# Reading an Antibody Interface on an HNHc Domain Protein

The target is an HNHc domain containing protein, and the binder is an antibody Fv, a heavy-chain variable domain paired with a light-chain one. The surface it covers combines three textures: a helix rich in charged side chains, a loop of small residues and cysteines, and a patch where greasy side chains meet exposed backbone.

Target sequence: MRAWREANRERSREHSREWRNKKLANASPEEEERIRQAERDKTKRNQDRVRREVFEAYGGFVCACCGETQPMFLSIDHINNDGAEERRSGKYGSSGTAFYLWLRKNAFPAGYQVLCMNCQVGKHRNGGVCPHQCKV

Starting antibody, heavy chain then light chain: VH: EVKLLESGPGLVAPSESLSITCTISGFDLSDSSVSWIRQPPGKGLEWLGVIRPSGLTIFNSLFKSRLSITRDNSKSQVFLEMDSLQTDDTAMYYCAKRSVEELRDYWGQGTSVTVSS VL: EIVMTQSPKFMSTSIGDRVNITCKATQNVYNFLTWYQQKPGQSPQALIFLANRRFTGVPARFTGSGSGTDFTLTINNVKSEDLADYFCLQRANGIQTFGSGTKLEIK

The predicted pose of the binder on its target:
Amino acid sequence: MRAWREANRERSREHSREWRNKKLANASPEEEERIRQAERDKTKRNQDRVRREVFEAYGGFVCACCGETQPMFLSIDHINNDGAEERRSGKYGSSGTAFYLWLRKNAFPAGYQVLCMNCQVGKHRNGGVCPHQCKV
Amino acid sequence: EVKLLESGPGLVAPSESLSITCTISGFDLSDSSVSWIRQPPGKGLEWLGVIRPSGLTIFNSLFKSRLSITRDNSKSQVFLEMDSLQTDDTAMYYCAKRSVEELRDYWGQGTSVTVSS
Amino acid sequence: EIVMTQSPKFMSTSIGDRVNITCKATQNVYNFLTWYQQKPGQSPQALIFLANRRFTGVPARFTGSGSGTDFTLTINNVKSEDLADYFCLQRANGIQTFGSGTKLEIK
């Protein structure tokens, strides 16, 4: 059963590659660019949906330290600064999207927050404490 | 304008099932989480669960064996189902969401459910 | 399971007073703490998120503080419209838990 399912998935992927390659081989340069752009747009939309769901689960597009709301500045921070160790563990692939999919697959576990990039760097440099939350 | 409206049976006999519909407007349900909360008369708020855009559901452990949350994005509706009702399930039932873009909560007005013979 | 305990259960105060309502968690919830207000006959309305940030439109006299397990909602210069029940909510681990609630009455 497992071997049959894997073989069937591989045949499906191969069929899709063959169809795509045939379409591109007959395309003008302008048509080839339209096809490739549509694929990039679909990938971007899917990544945006995953990112939105992750951020929603962790409190929205707002930095938990400074309140920054520009989505381009925000990412998911490891509260205990253990992200490098976690990435080395092999739990998920190396991309940011792989991390977000892993968070969703595991029902958005505790230990993560939304921070802007400045607050992430500041927290790392300030011994695990975001500088805006420092008492001194 | 974001709105949520709960619609339920009002009166349910003990041991029967509850079905409540949350109808939404003013946002895209396919991109939003919706939570369910109840409030027994004269008592506090109890979080029941959430359905996320991916279809992932998370339930309060006290109710997990009796709850189901589903949705129909084409109708802009979320459904709460609860089995084996008892009189202490009498409560006002709410659906709610947080807008991640506006950083606001939106709650329905609630629907009253009484469990009585 | 994370339990959220509020105190006091009931409070009677006068217009212009300062009121503190506390919420204590049985486990570290970091800053994932929300405060709600529920006026008589109404649905709850959110006041504070991430322990100390006001939602849009919430008056500055409402402030939140604390982190970890101990949190406080402070109402400065209490007004007659602040008559309500107040609830905290934790959302640190996917499961959300409301506090036991505080009823604020105005003399």

Residues are numbered sequentially along each chain. On the target, the helix offers R49, R52, E53 and E56, then A57 and Y58. The loop from G59 to G67 follows, with F61 and V62 in its middle. Nearby lie I79, the stretch from A107 to G111, and the strand residues Y112 and Q113. In the starting model, the heavy chain covers mainly the helix and F108, while the light chain sits over the cysteine loop and I79.

Both the structures and the effects on binding are computed, the latter from how a structure prediction model judges each interface; nothing here is measured. Each variant is compared with the parent sequence, meaning the best design so far. Try to guess each outcome before reading on.

## 1. Light-chain Y30V

Light-chain Y30 sits in CDR-L1, where its aromatic ring rests against target I79. The mutation puts the smaller valine there.

This variant is predicted to destabilize the complex, so the parent sequence stays as it was. V30 is not placed confidently, so its new contacts cannot be read. A likely reason is size: valine has less surface than tyrosine with which to cover I79.

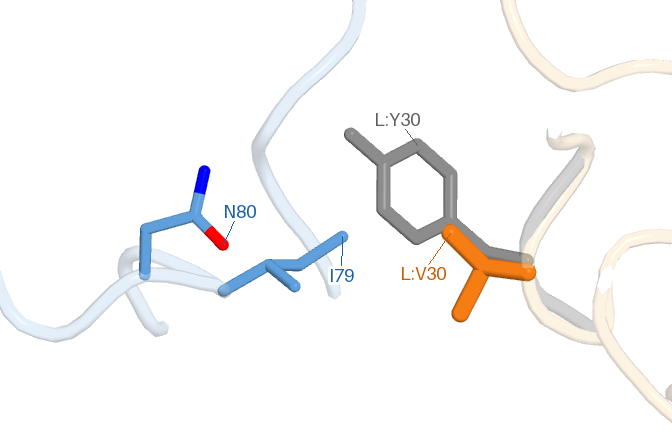
Light-chain Y30V laid onto the earlier design's pose, near target I79 and N80, with the old side chain in gray, the new one in orange and the target's residues in blue. These views use one predicted model apiece and draw its polar contacts as dashes; a bond that most other predictions lack is treated as absent in the text.

## 2. Heavy-chain V100P

Heavy-chain V100 lies in CDR-H3 and touches target E56, G60 and F61. The mutation replaces one nonpolar residue with another, proline.

The modelled interface improves, and P100 enters the parent sequence. P100 keeps all three contacts, adds target R52, and forms a backbone-to-backbone hydrogen bond with F61. Nearby, heavy-chain E101 now touches F61, although heavy-chain K97 comes close to the like-charged target R52. Light-chain F32 shifts from I79 to Y58. The extra hydrogen bond and wider contact probably account for the gain.

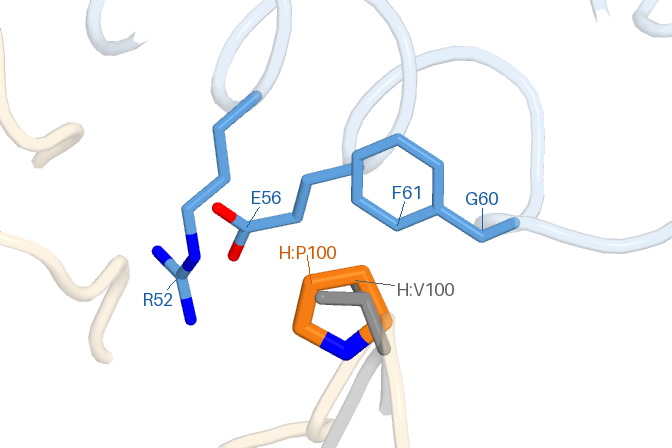
Heavy-chain V100P beside target R52, E56, G60 and F61.

## 3. Heavy-chain S30E

Heavy-chain S30, in CDR-H1, has no steady contact with the target. The mutation swaps a small polar side chain for a longer, negatively charged one.

The variant is predicted to stabilize the complex, and E30 is carried forward. It forms a salt bridge with target R49. Attraction between opposite charges is the likely source of the improvement.

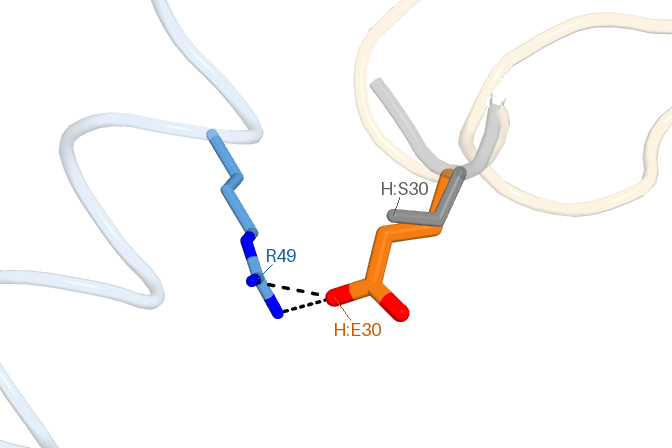
Heavy-chain S30E and target R49.

## 4. Heavy-chain E30Y with heavy-chain E101V

Two acidic residues change together. In CDR-H1, E30 holds its salt bridge with target R49. In CDR-H3, E101 forms a salt bridge with target R52 and touches F61.

The modelled interface deteriorates sharply, and neither mutation is kept. Y30 still engages R49, through a hydrogen bond and side-chain contact, but V101 has only marginal contact with R52 and F61. Heavy-chain D31 loses its backbone hydrogen bond to target R52, and P100 loses its contact there too. Uncharged valine cannot pair with R52, which may be the larger cost, though this variant does not separate the two mutations.

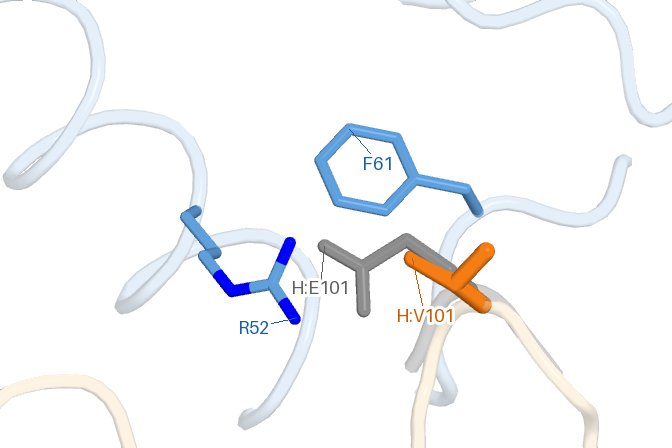
Heavy-chain E101V beside target R52 and F61.

## 5. Heavy-chain S32N with light-chain R53F

Heavy-chain S32, in CDR-H1, makes only slight contact with target R52. Light-chain R53, in CDR-L2, uses its side chain to hydrogen-bond to the backbone of C63, A64 and C65.

Together the mutations are predicted to stabilize the complex, and both join the parent sequence. N32 now hydrogen-bonds to target R52, while F53 gives up the arginine's hydrogen bonds and lies against A64, C66 and G67. The salt bridge between heavy-chain E30 and R49 is absent from this model, yet the prediction still improves. An aromatic side chain may suit the cysteine loop, but the credit cannot be divided between the two changes.

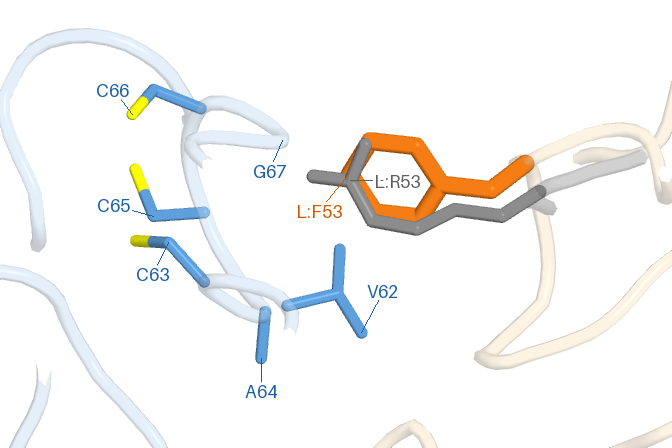
Light-chain R53F over target residues V62 to G67.

## 6. Light-chain N31S

Light-chain N31 is in CDR-L1, at the edge of the interface, with slight contact to target A64 and Q113. Serine is shorter but still polar.

The prediction is essentially unchanged, so N31 stays. S31 makes no steady contact with the target. Since asparagine was contributing little in this model, losing it probably costs little.

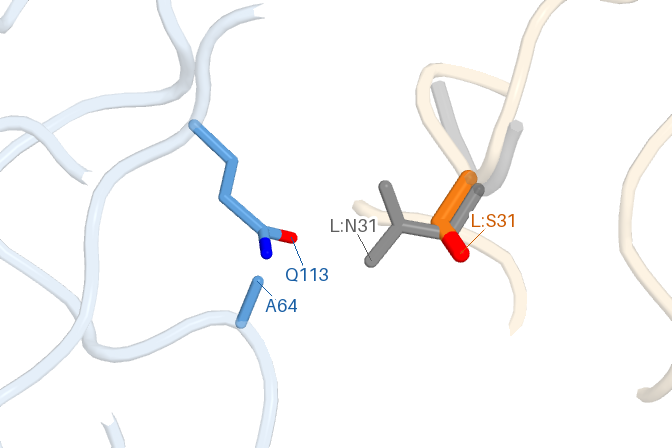
Light-chain N31S near target A64 and Q113.

## 7. Light-chain F53Y

Light-chain F53, in CDR-L2, lies against target A64, C66 and G67. The mutation keeps the aromatic ring and adds a hydroxyl group.

The modelled interface deteriorates, and F53 remains. Y53 hydrogen-bonds to the backbone of C65, C66 and G67 and still touches C66 and G67, but its contact with A64 is gone. More hydrogen bonds would suggest the opposite result, so the contacts do not fully explain it; the added polarity may fit poorly here.

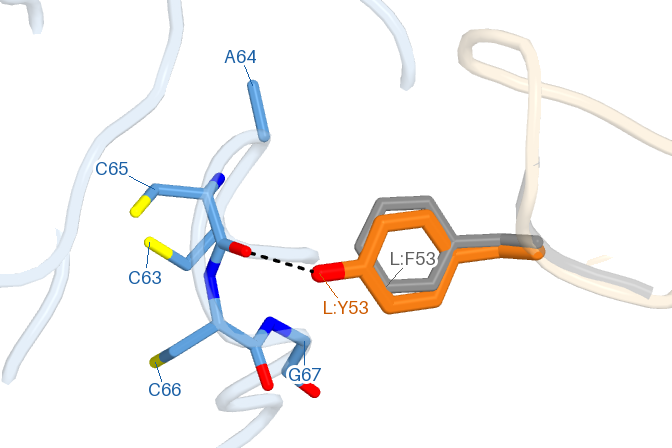
Light-chain F53Y beside target residues C63 to G67.

## 8. Light-chain Y30V with light-chain F32R

Both mutations fall in CDR-L1. Y30 rests on target I79, and F32 touches Y58 and Q113. Valine shortens the first side chain, and arginine brings a positive charge to the second position.

The pair is predicted to destabilize the complex, and the parent sequence is unchanged. V30 has no steady contact. R32 keeps Y58 and hydrogen-bonds to the backbone of Y112, but loses Q113. Losing the tyrosine ring at position 30 probably contributes, as Y30V alone also fares worse in variant 1. The effect of F32R remains unknown.

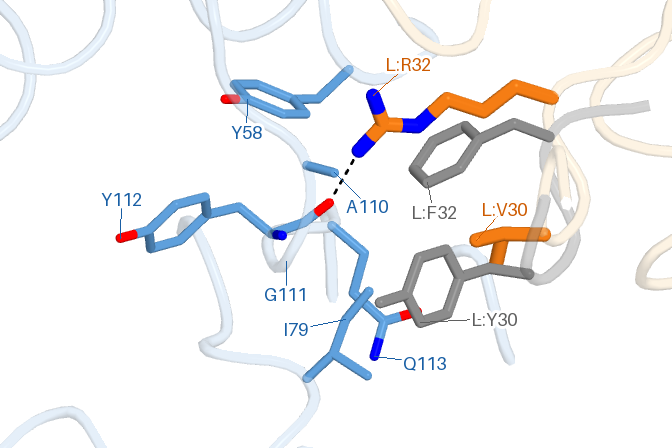
Light-chain Y30V and F32R near target Y58, I79 and the stretch from A110 to Q113.

## 9. Heavy-chain E30Y with light-chain F32G

Heavy-chain E30 makes only slight contact with target R49 in the current parent model. Light-chain F32 touches Y58 and Q113. The mutations place an aromatic ring at the first position and remove the side chain at the second.

The prediction holds level, and neither mutation is carried forward. Y30 hydrogen-bonds to R49 and lies against it, while G32 touches nothing steadily. Elsewhere, heavy-chain I58 reaches A107, light-chain Y30 reaches A110, and light-chain N31 hydrogen-bonds to Q113. These new contacts may offset the loss of the phenylalanine ring.

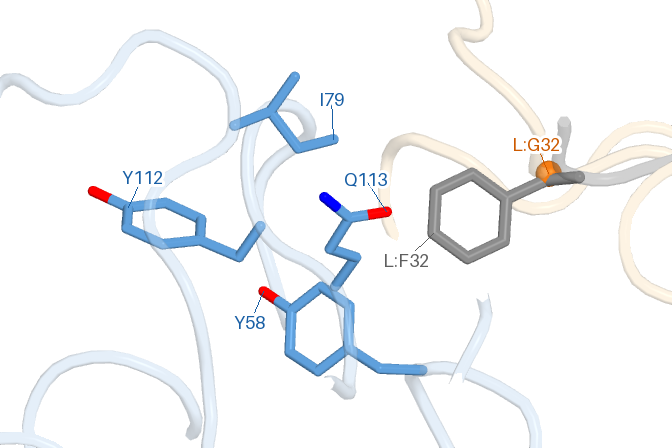
Light-chain F32G near target Y58, I79, Y112 and Q113.

## 10. Heavy-chain D31Q with heavy-chain S54W

In CDR-H1, D31 forms a salt bridge with target R49 and a backbone hydrogen bond to target R52. In CDR-H2, S54 hydrogen-bonds to E53 through both backbone and side chain, and touches R104. Glutamine removes a charge; tryptophan adds a large ring system.

The modelled interface deteriorates, and the parent sequence keeps D31 and S54. Q31 retains the backbone hydrogen bond and touches R49, but has no salt bridge. W54 covers R49, V50 and R104 and keeps one hydrogen bond to E53, without the backbone one. Lost charge pairing is a plausible contributor, but the two effects cannot be separated.

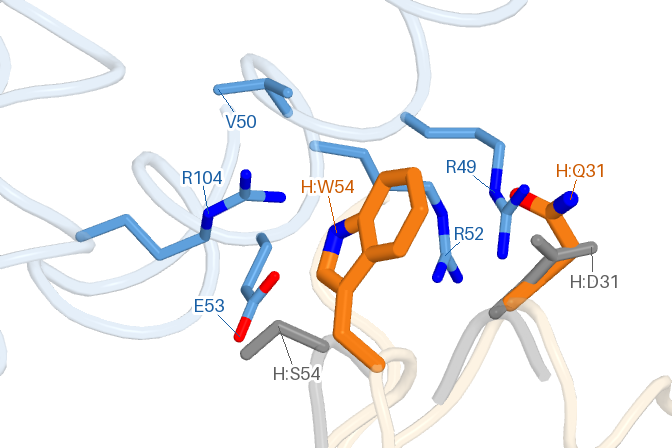
Heavy-chain D31Q and S54W beside target R49, V50, R52, E53 and R104.

## 11. Light-chain G94R

Light-chain G94, in CDR-L3, makes slight contact with target F108. Arginine adds a long, positively charged side chain.

This variant is predicted to bind about as well as the parent sequence, which keeps G94. R94 touches A107 instead. Alanine offers no charge for arginine to pair with, which may be why the added length brings no benefit.

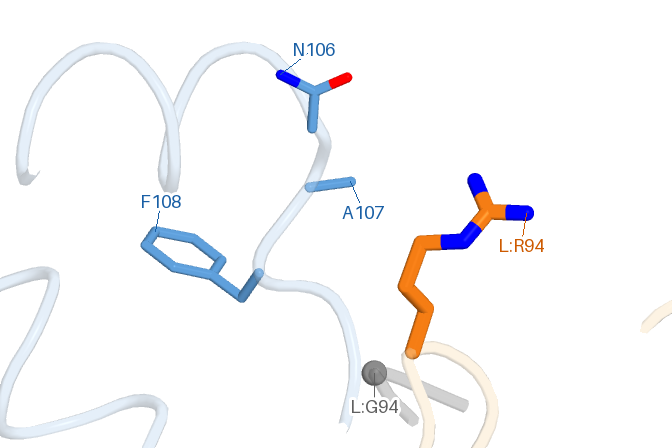
Light-chain G94R near target N106, A107 and F108.

## 12. Light-chain A92P

Light-chain A92 is also in CDR-L3, with slight contact to target A110. Proline is somewhat larger and likewise nonpolar.

The computed effect is neutral, and A92 stays. P92 makes only slight contact with P109 and A110. Light-chain R91 gains a side-chain hydrogen bond to the backbone of A57, but no overall gain follows. Position 92 probably lies too far out to matter much.

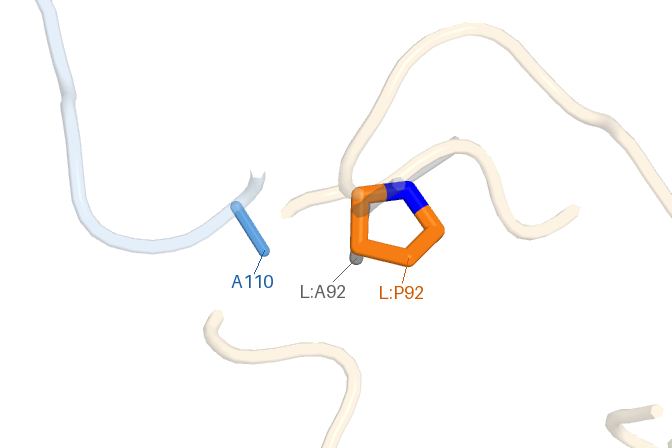
Light-chain A92P and target A110.

## 13. Heavy-chain P100L with light-chain F53H

Heavy-chain P100 touches target R52, E56 and F61 and shares a backbone-to-backbone hydrogen bond with F61. Light-chain F53 lies against A64, C66 and G67. Leucine is nonpolar like proline; histidine is aromatic but more polar than phenylalanine.

The pair is predicted to destabilize the complex by a wide margin, and neither mutation is kept. L100 retains its side-chain contacts but loses the hydrogen bond with F61. H53 has only slight contact with the cysteine loop. The E30 salt bridge with R49 reappears, yet does not rescue the variant. Both losses may contribute, in unknown proportion.

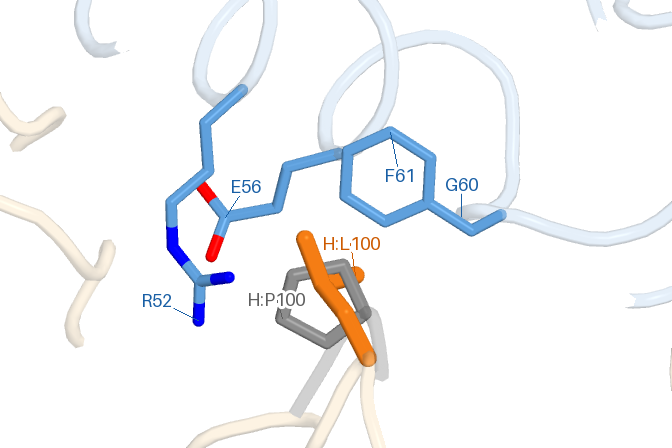
Heavy-chain P100L beside target R52, E56, G60 and F61.

## 14. Heavy-chain R52Y with light-chain N31K

Heavy-chain R52, in CDR-H2, lies against target A57 and F108. Light-chain N31, in CDR-L1, makes slight contact with A64 and Q113. One mutation trades a positive charge for an aromatic ring; the other introduces a positive charge.

The modelled interface improves, and both mutations enter the parent sequence. Y52 keeps A57 and F108 and adds E53, while the side chain of K31 hydrogen-bonds to the backbone of A64. Heavy-chain I58 also reaches A107, and heavy-chain K97 no longer sits close to target R52. An aromatic ring is a natural partner for F108, but the two mutations are not tested apart.

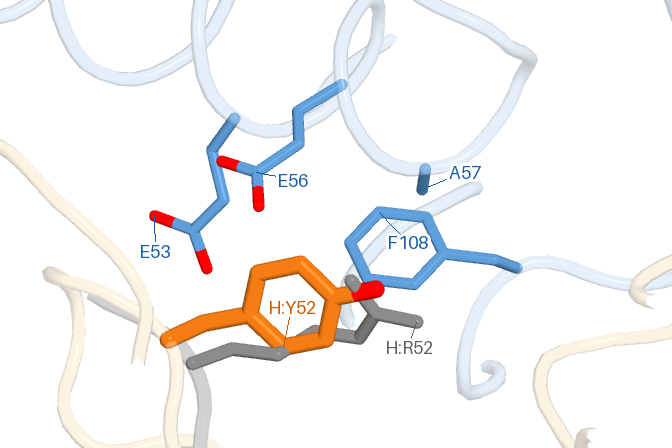
Heavy-chain R52Y beside target E53, E56, A57 and F108.

## 15. Heavy-chain D31Q with heavy-chain P100Y

Heavy-chain D31 again offers its salt bridge with target R49 and backbone hydrogen bond to target R52. P100 touches R52, E56, G60 and F61 and has its backbone hydrogen bond with F61. The mutations remove a charge and add a larger aromatic side chain.

Together they are predicted to destabilize the complex, and the parent sequence stands. Q31 keeps only the backbone hydrogen bond. Y100 hydrogen-bonds to target R52 and touches R52 and F61, but loses E56, G60 and the backbone link to F61. Heavy-chain E101 also loses side-chain contact with R52 and F61. The lost charge and the disturbed CDR-H3 contacts could both matter.

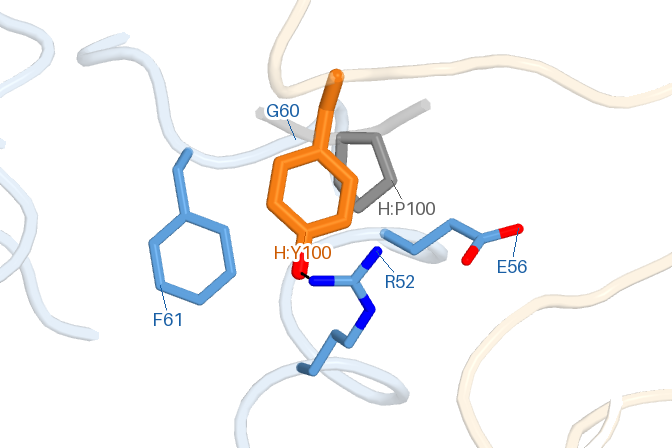
Heavy-chain P100Y beside target R52, E56, G60 and F61.

## 16. Light-chain N93S

Light-chain N93, in CDR-L3, makes slight contact with target A107, F108 and A110. Serine is smaller and still polar.

The prediction barely moves, and N93 stays. S93 touches A110, and neighbouring light-chain G94 gains a backbone-to-backbone hydrogen bond with F108. The contacts do not explain why this brings no improvement.

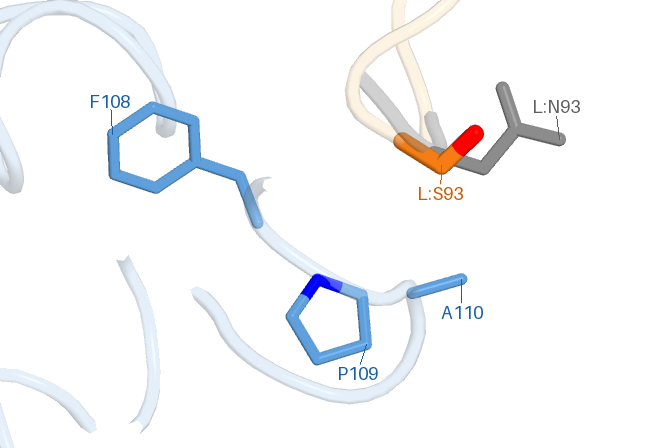
Light-chain N93S near target F108, P109 and A110.

## The best design

The overall best is the parent sequence left after variant 14. It carries heavy-chain S30E, S32N, R52Y and V100P, with light-chain N31K and R53F. It is predicted to bind far better than the starting antibody, and its interface is modelled with confidence. In this final model, heavy-chain E30 and D31 both form salt bridges with target R49.

Final sequence: VH: EVKLLESGPGLVAPSESLSITCTISGFDLEDNSVSWIRQPPGKGLEWLGVIYPSGLTIFNSLFKSRLSITRDNSKSQVFLEMDSLQTDDTAMYYCAKRSPEELRDYWGQGTSVTVSS VL: EIVMTQSPKFMSTSIGDRVNITCKATQNVYKFLTWYQQKPGQSPQALIFLANFRFTGVPARFTGSGSGTDFTLTINNVKSEDLADYFCLQRANGIQTFGSGTKLEIK

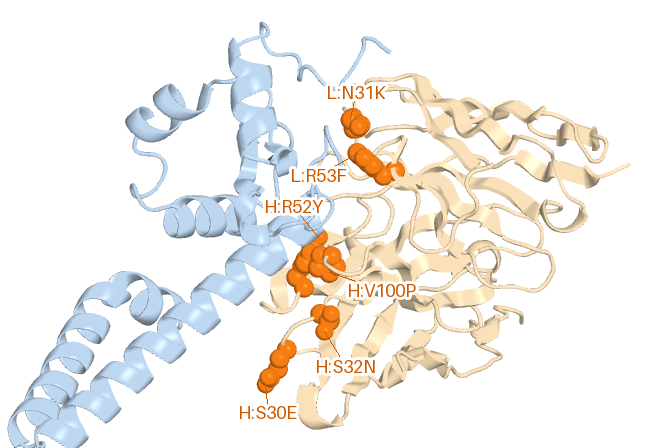
The whole final complex, with the target in pale blue, the binder in pale orange, and the side chains that differ from the start as orange spheres.

## What this target wants from a binder

The predictions favor acidic side chains facing the target's arginines. Heavy-chain D31 and E101 are worth keeping: D31Q appears in two losing pairs and E101V in one, though never alone. At heavy-chain 30, glutamate improves on serine, but tyrosine may also serve, since it holds level when paired with F32G.

At heavy-chain 100, proline is the favored residue. It beats valine on its own, and the leucine and tyrosine variants, each tested with a second mutation, both fare worse and lose the backbone bond to F61. Heavy-chain 52 appears to suit an aromatic ring near A57 and F108, and heavy-chain 32 a polar side chain that reaches target R52, but both arrived in pairs.

On the light chain, position 30 needs more than valine over I79, and tyrosine serves well. Position 53 favors phenylalanine over the cysteine loop: tyrosine alone is worse, and histidine is part of a much worse pair. Lysine at position 31 is promising but unproven by itself. Position 32 is unresolved, and single changes at 92, 93 and 94 make little difference.

Avoid removing negative charge opposite R49 and R52, shrinking the side chain over I79, or adding polarity at light-chain 53. Nor should contacts simply be counted: several variants gain hydrogen bonds without any predicted benefit.